Side-chain swaps in a minibinder against a MobA-like NTP transferase domain-containing protein

The target is a MobA-like NTP transferase domain-containing protein from unclassified Acidobacteriota.

Target sequence: MDEAAATGDRHGPLAALRHGLTTCGTRVAVALACDLPLVPAALLRHMAAEADHHDAVVPRTAGVLQVLAAAYTAGCLPAMARHMASGPGPVHGFLGAVSCRILEDEDLRRFGGEEVFLNVNTPEDLARAESILAARVS

Starting binder sequence: SKNRKYIVRAIPLAGEKFKSKRLKELIKEAEEFGDKKLAKKLKKGVKVEDLVNVIFIAFMPPGMTDRLVERLLKLIIKELRENGFDALPVKV

All structures and binding effects described here are computed predictions, not measurements.

1. The binder swaps Asn53→Gly and Leu68→Met are predicted to boost binding greatly. In the binder's second strand, Asn53 rests against target Cys24, hydrogen-bonds to Thr26 and pairs its backbone with Val30. Gly53 loses Cys24 but bonds through its backbone to target Thr26, Val28 and Val30. In the second helix, Met68 meets target Pro123, where leucine met Asn121, Thr122 and Leu126. The binder shifts, and its Arg4 gains a salt bridge to target Asp52 and a hydrogen bond to the Ala48 backbone, though near the like-charged Arg27. Longer strand pairing and these Arg4 contacts may explain the gain, but neither swap is tested alone. This candidate becomes the baseline, the running best on which swaps are made and judged.

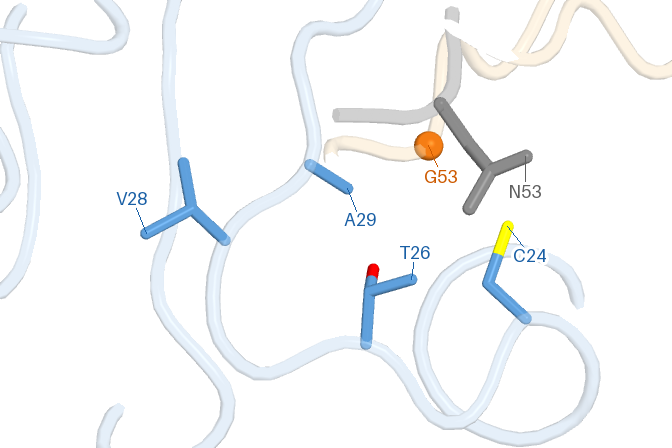
Asn53→Gly with target Cys24, Thr26, Val28 and Ala29, showing the old side chain in gray, the new residue in orange and the target in blue. Each close-up shows one of several predicted models, with close polar atoms joined by dashes; some don't hold up in repeat predictions, and the text doesn't count them.

2. With Gly53→Asn and Leu80→Gln, the candidate is predicted to bind much more weakly. Asn53 regains target Cys24 but gives up the backbone bond to Val28, and the shifted binder loses its Arg4 contacts. Gln80 trades leucine's faint contact with target Leu32 and Leu44 for Ala41 and a bond to the Val39 backbone. The reversal suggests that glycine permits the longer pairing, although Gln80 may also cost something. Neither swap is kept.

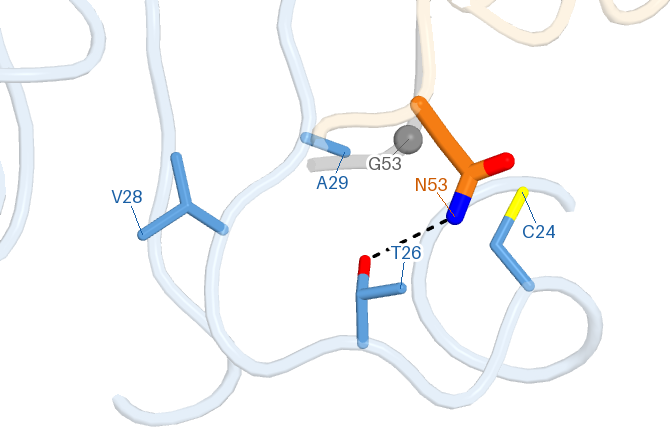
Gly53→Asn with target Cys24, Thr26, Val28 and Ala29.

3. Phe59→Arg and Met68→Leu are predicted to diminish binding sharply. The binder's loop residue Phe59 lies across target Ala33, Cys34 and Asp35, whereas arginine forms a salt bridge to Asp35 and touches target Leu68. The binder's own Leu68 reaches target Asn121, Thr122 and Leu126 as well as Pro123, but the binder moves and Arg4 disengages. The added contacts apparently do not offset the losses, and the baseline stands.

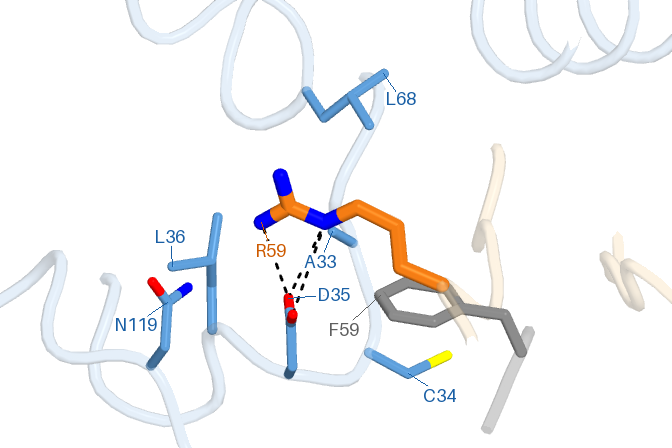
Phe59→Arg with target Ala33, Cys34, Asp35 and Leu68.

4. The candidate carrying Pro61→Gly and Arg71→Asn is predicted to bind far more weakly and is dropped. Gly61 loses the loop proline's light contact with target Asp35, Val120 and Asn121. In the second helix, Asn71 keeps target Leu126 but, being short and neutral, cannot replace arginine's salt bridge to Glu130. The binder shifts and the Arg4 contacts vanish. A looser loop and the missing charge pair are both plausible causes.

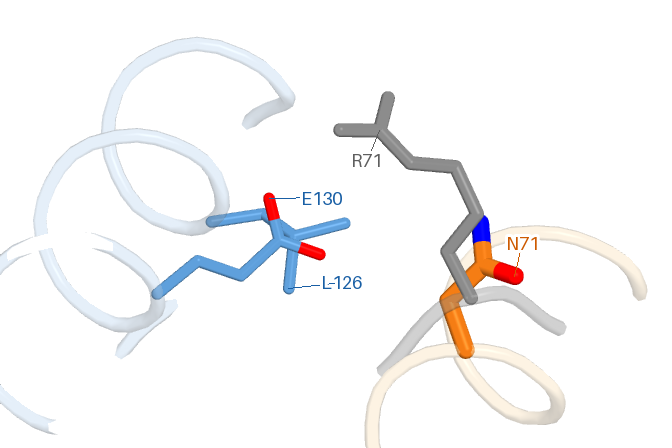
Arg71→Asn with target Leu126 and Glu130.

5. Together, Ala14→Glu and Phe59→Glu are predicted to diminish binding greatly, so neither is retained. Loop position 14 has no lasting target contact with either side chain. Glu59 leaves target Ala33, Cys34 and Asp35 and only grazes Pro13, while the displaced binder loses its Arg4 contacts. Repulsion from target Asp35 may compound the loss of the ring.

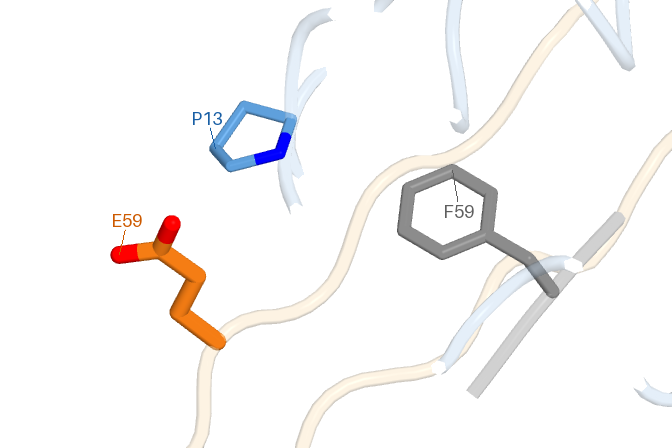
Phe59→Glu with target Pro13, the old binder overlaid on the new pose.

6. Leu13→Ser with Phe85→Trp gives a candidate predicted to bind much more weakly. Both sit in binder loops. Small, polar Ser13 loses leucine's contact with target Gly12 and Pro13, and Trp85 keeps target Leu44 and Arg45 but not Ala41. As the binder shifts, its Arg9 stops hydrogen-bonding to target Thr23. Lost nonpolar contact or an oversized ring could be responsible. The baseline is unchanged.

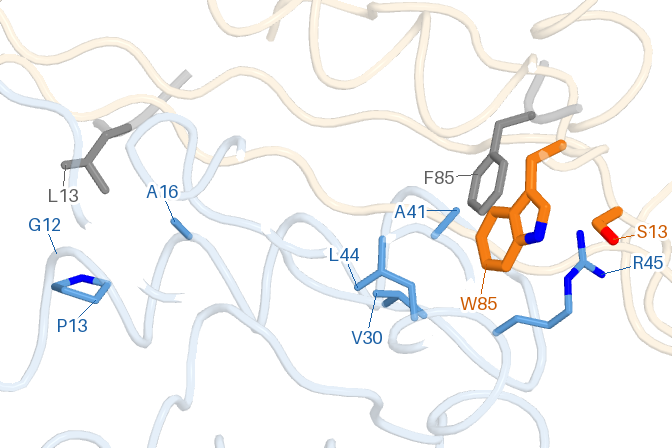
Phe85→Trp and Leu13→Ser with target Gly12, Pro13, Ala41, Leu44 and Arg45.

7. Arg4→Gln and Ile55→Leu are predicted to diminish binding severely and are discarded. Gln4 loses the bonds to target Ala48 and Asp52. In the second strand, Ile55 sits against target Gly20, Leu21 and Ala29 and pairs with the backbone of Val30 and Leu32, whereas Leu55 merely brushes Val30. Beta-branched residues such as isoleucine favor strands, which may explain why an isomer substitutes poorly.

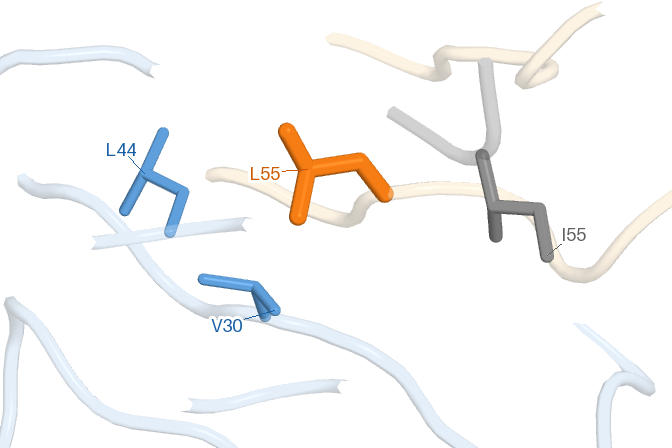
Ile55→Leu with target Val30 and Leu44, the old binder overlaid on the new pose.

8. After Gly63→Ala and Arg71→Met, the binder is predicted to bind far more weakly. Loop position 63 stays marginal, near target Asn121 and Thr122. Met71 preserves contact with target Leu126 but not the salt bridge to Glu130, and the binder moves, releasing Arg4. As with Asn71, this hints that the positive charge matters. The baseline stays.

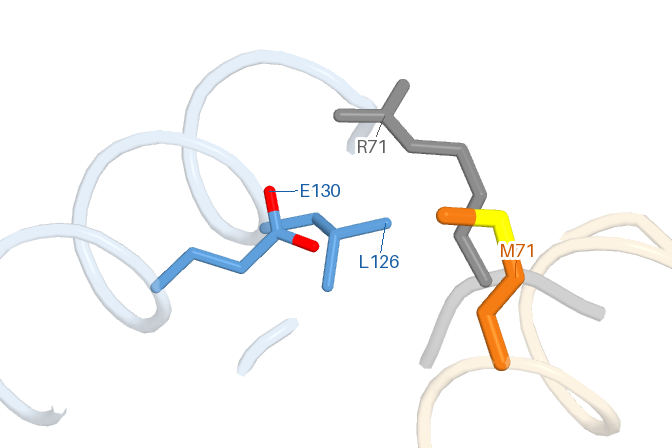
Arg71→Met with target Leu126 and Glu130.

9. Combining Leu51→Ser and Phe85→Gln is predicted to diminish binding greatly. Strand position 51 skims target Thr26 and Val28 either way. Gln85 leaves target Ala41, Leu44 and Arg45 altogether, and the binder resettles without its Arg4 contacts. A polar amide probably suits this largely nonpolar patch poorly. Both swaps are set aside.

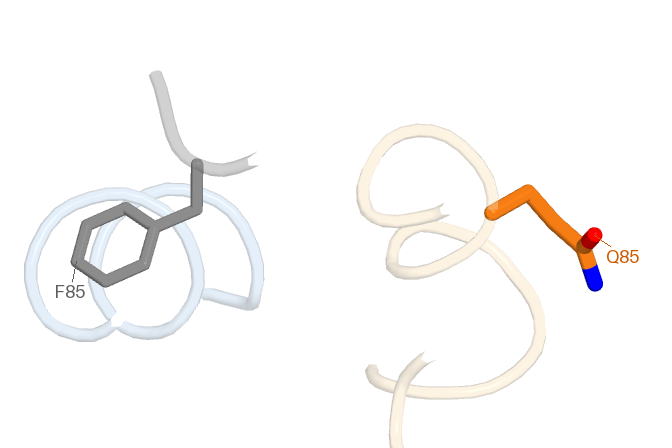
Phe85→Gln, the old binder overlaid on the new pose, with no target residue near enough to draw.

10. The candidate with Tyr6→Lys and Phe56→Glu is predicted to bind much more weakly and is not kept. In the first strand, Tyr6 lies against target Arg45 and Ala48, but Lys6 ends up at Pro13 as the binder shifts and Arg4 detaches. Glu56 loses phenylalanine's contact with target Ala33 and Cys34 and scarcely reaches Leu32. Both charges may be misplaced, one near an arginine and the other against nonpolar surface.

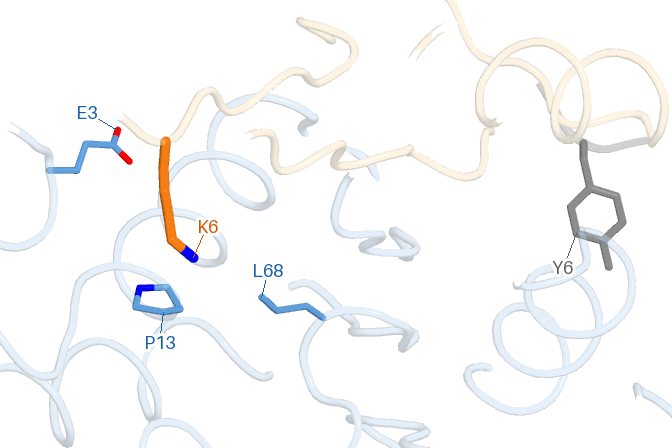
Tyr6→Lys with target Glu3, Pro13 and Leu68, the old binder overlaid on the new pose.

11. Arg9→Leu and Phe59→Pro are predicted to diminish binding sharply, leaving the baseline in place. In the first strand, Leu9 still touches target Cys24 but loses arginine's hydrogen bonds to Thr23. Pro59 retains target Ala33 and Asp35 but not Cys34. The loss may reflect missing hydrogen-bond donors, proline's smaller surface, or both.

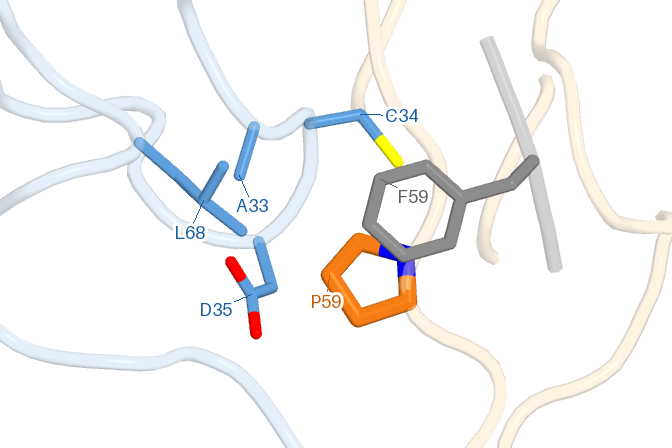
Phe59→Pro with target Ala33, Cys34, Asp35 and Leu68, the old binder overlaid on the new pose.

12. With Val54→Met and Phe85→Tyr, the candidate is predicted to bind far more weakly and is dropped. Strand residue Val54 only grazes target Val30, and methionine adds equally faint contact with Cys24 and Leu44. Tyr85 keeps target Ala41 and Leu44 but loses Arg45. Binder Arg9 also loses a bond to target Thr23, and binder Phe59 leaves target Ala33. These modest changes do not clearly explain so large an effect.

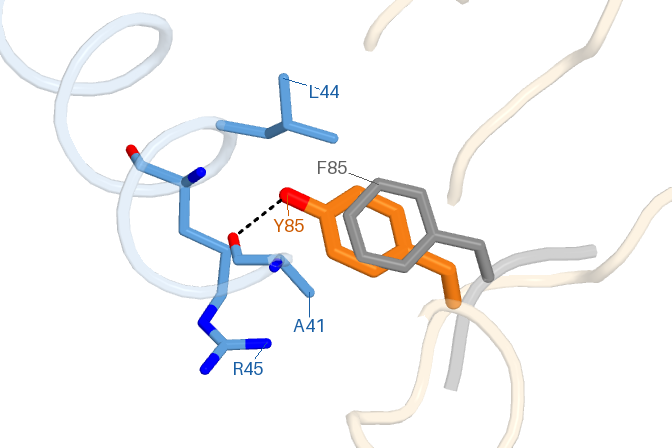
Phe85→Tyr with target Ala41, Leu44 and Arg45.

13. Pairing Leu38→Asp with Phe59→Leu is predicted to diminish binding greatly. In the first helix, Asp38 loses leucine's contact with target Cys24. Leu59 holds target Ala33 and Asp35 and exchanges Cys34 for target Leu68, while binder Arg9 loses its bonds to target Thr23. Since Leu59 stays engaged, the new charge at position 38 may share the cost. Neither swap carries forward.

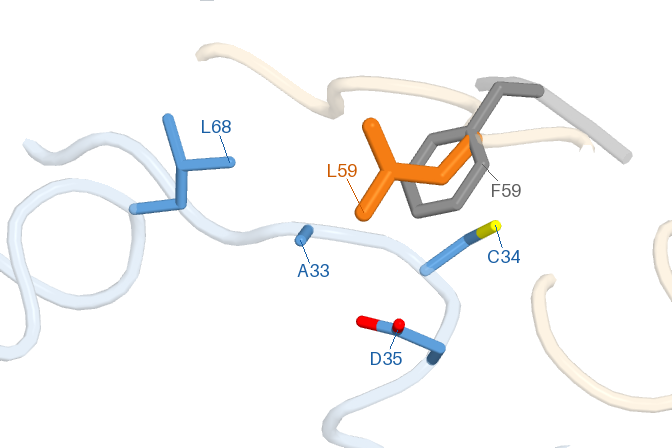
Phe59→Leu with target Ala33, Cys34, Asp35 and Leu68.

14. Pro62→Leu and Glu79→Asp yield a candidate predicted to bind much more weakly. Loop position 62 hardly reaches target Asn121 in either form. In the second helix, Glu79 brushes target Leu133, whereas the shorter aspartate bonds to the Ala41 backbone. The binder shifts and loses its Arg4 contacts, which, along with a less rigid loop, may outweigh that bond. The baseline holds.

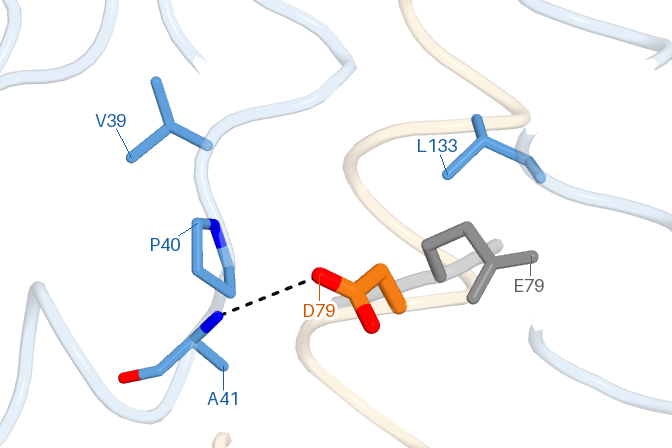
Glu79→Asp with target Val39, Pro40, Ala41 and Leu133.

15. Arg9→Glu and Asn83→Phe are predicted to diminish binding severely and are not adopted. Glu9 loses target Thr23 and Cys24, and the Arg4 contacts disappear. In the second helix, Phe83 keeps asparagine's contact with target Ala41 and its backbone bond to Arg45, and also leans on that arginine. The contacts point toward position 9, though the swaps are not separated.

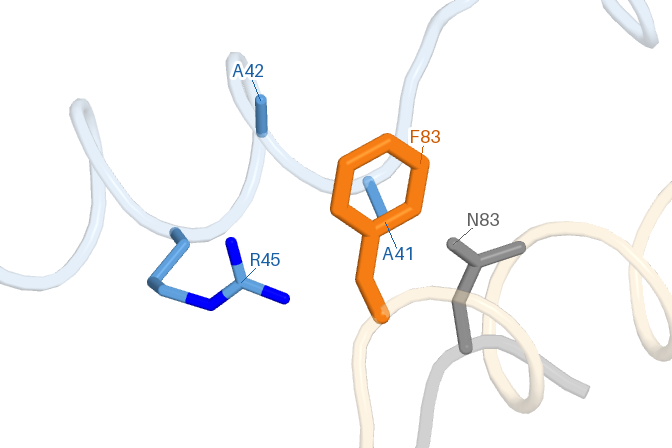
Asn83→Phe with target Ala41, Ala42 and Arg45.

16. With Leu51→Met and Phe56→Ile, the candidate is predicted to bind more tightly. Both lie in the second strand. Met51, like leucine, only skims target Thr26 and Val28, and Ile56 keeps target Cys34 while giving up Ala33. Binder Pro61 gains target Asn121, but binder Ile55 and Ile57 lose target Leu21 and Ala16, respectively. The contacts do not explain the gain, although isoleucine's preference for strands might contribute. This candidate becomes the baseline.

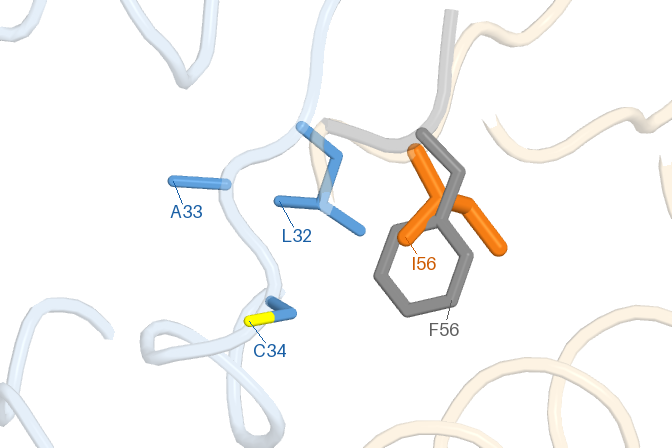
Phe56→Ile with target Leu32, Ala33 and Cys34.

17. Arg9→Gln and Ile11→Pro are predicted to diminish binding greatly relative to the new baseline, which is retained. Gln9 loses target Thr23, and Pro11 trades isoleucine's contact with target His19 for a faint one with Cys24 and Thr26. The binder moves and Arg4 disengages. Proline lacks a backbone amide hydrogen and may distort the first strand.

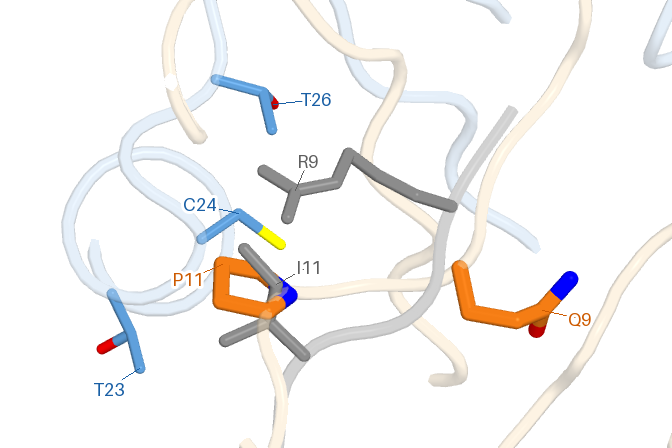
Arg9→Gln and Ile11→Pro with target Thr23, Cys24 and Thr26, the old binder overlaid on the new pose.

18. The candidate bearing Tyr6→Glu and Phe85→Leu is predicted to bind far more weakly and is discarded. Leu85 reaches target Ala41, Leu44 and Arg45, as phenylalanine does. Glu6, however, loses target Arg45 and Ala48, and the Arg4 contacts go too. No salt bridge to Arg45 appears, suggesting that this site prefers tyrosine's broad surface to a complementary charge.

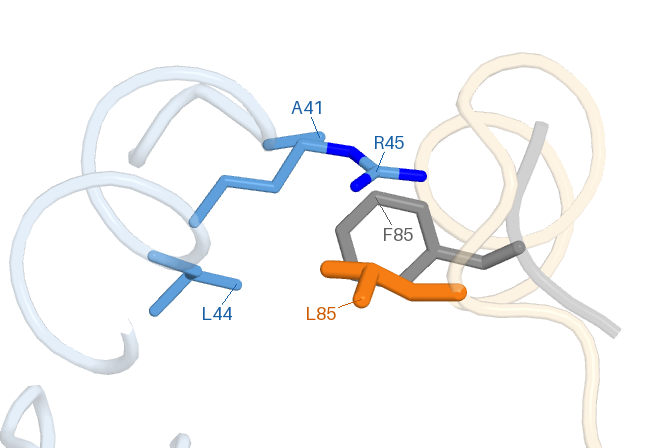
Phe85→Leu with target Ala41, Leu44 and Arg45.

19. Phe59→Ile and Leu72→Val are predicted to diminish binding sharply. Phe59 covers target Met1, Ala33, Cys34 and Asp35, of which isoleucine keeps only Asp35. In the second helix, Val72 retains target Pro37 but falls short of Val120 and Leu126. Both smaller side chains probably leave the interface underfilled, and neither is kept.

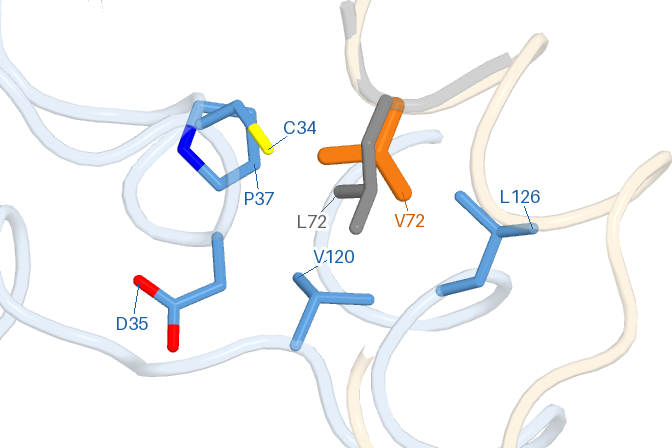
Leu72→Val with target Cys34, Asp35, Pro37, Val120 and Leu126.

The best design overall is candidate 16, carrying Leu51→Met, Asn53→Gly, Phe56→Ile and Leu68→Met. It is predicted to bind much more tightly than the starting binder, and its interface is modelled with confidence.

Final binder sequence: SKNRKYIVRAIPLAGEKFKSKRLKELIKEAEEFGDKKLAKKLKKGVKVEDMVGVIIIAFMPPGMTDRMVERLLKLIIKELRENGFDALPVKV

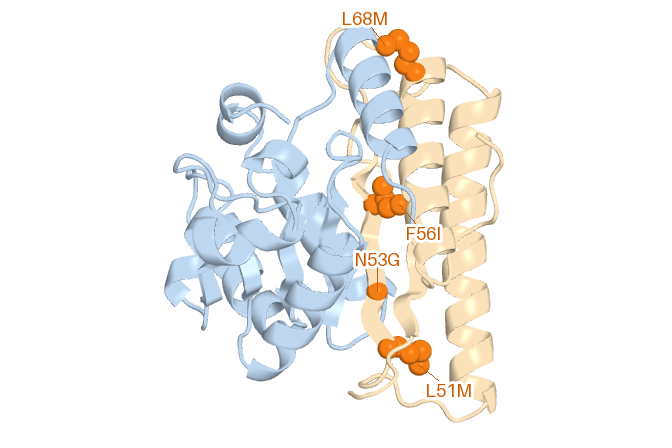
The final complex, with the target pale blue, the binder pale orange and side chains that differ from the start as orange spheres.

The predictions favor a binder strand that pairs its backbone with target Val28, Val30, Leu32 and Cys34, using glycine at position 53 and isoleucines at 55 to 57. They favor phenylalanine at 59 over target Ala33 to Asp35, and a nonpolar residue at 85, phenylalanine in the best design, against target Ala41, Leu44 and Arg45. On the second helix, nonpolar Met68, Leu72, Leu75 and Ile76 cover the surface around target Pro37, Pro123, Leu126 and Leu133, while binder Tyr6 covers target Arg45 and Ala48. Binder arginines at 4, 9 and 71 supply polar links to target Asp52, Thr23 and Glu130, respectively.

The predictions disfavor removing those arginines, placing charges at binder positions 6, 38, 56 or 59, shrinking residues 59 and 72, and replacing the loop prolines at 61 and 62. New contacts do not make up for a shift that detaches Arg4. Because all swaps come in pairs, each preference at a single position remains an inference.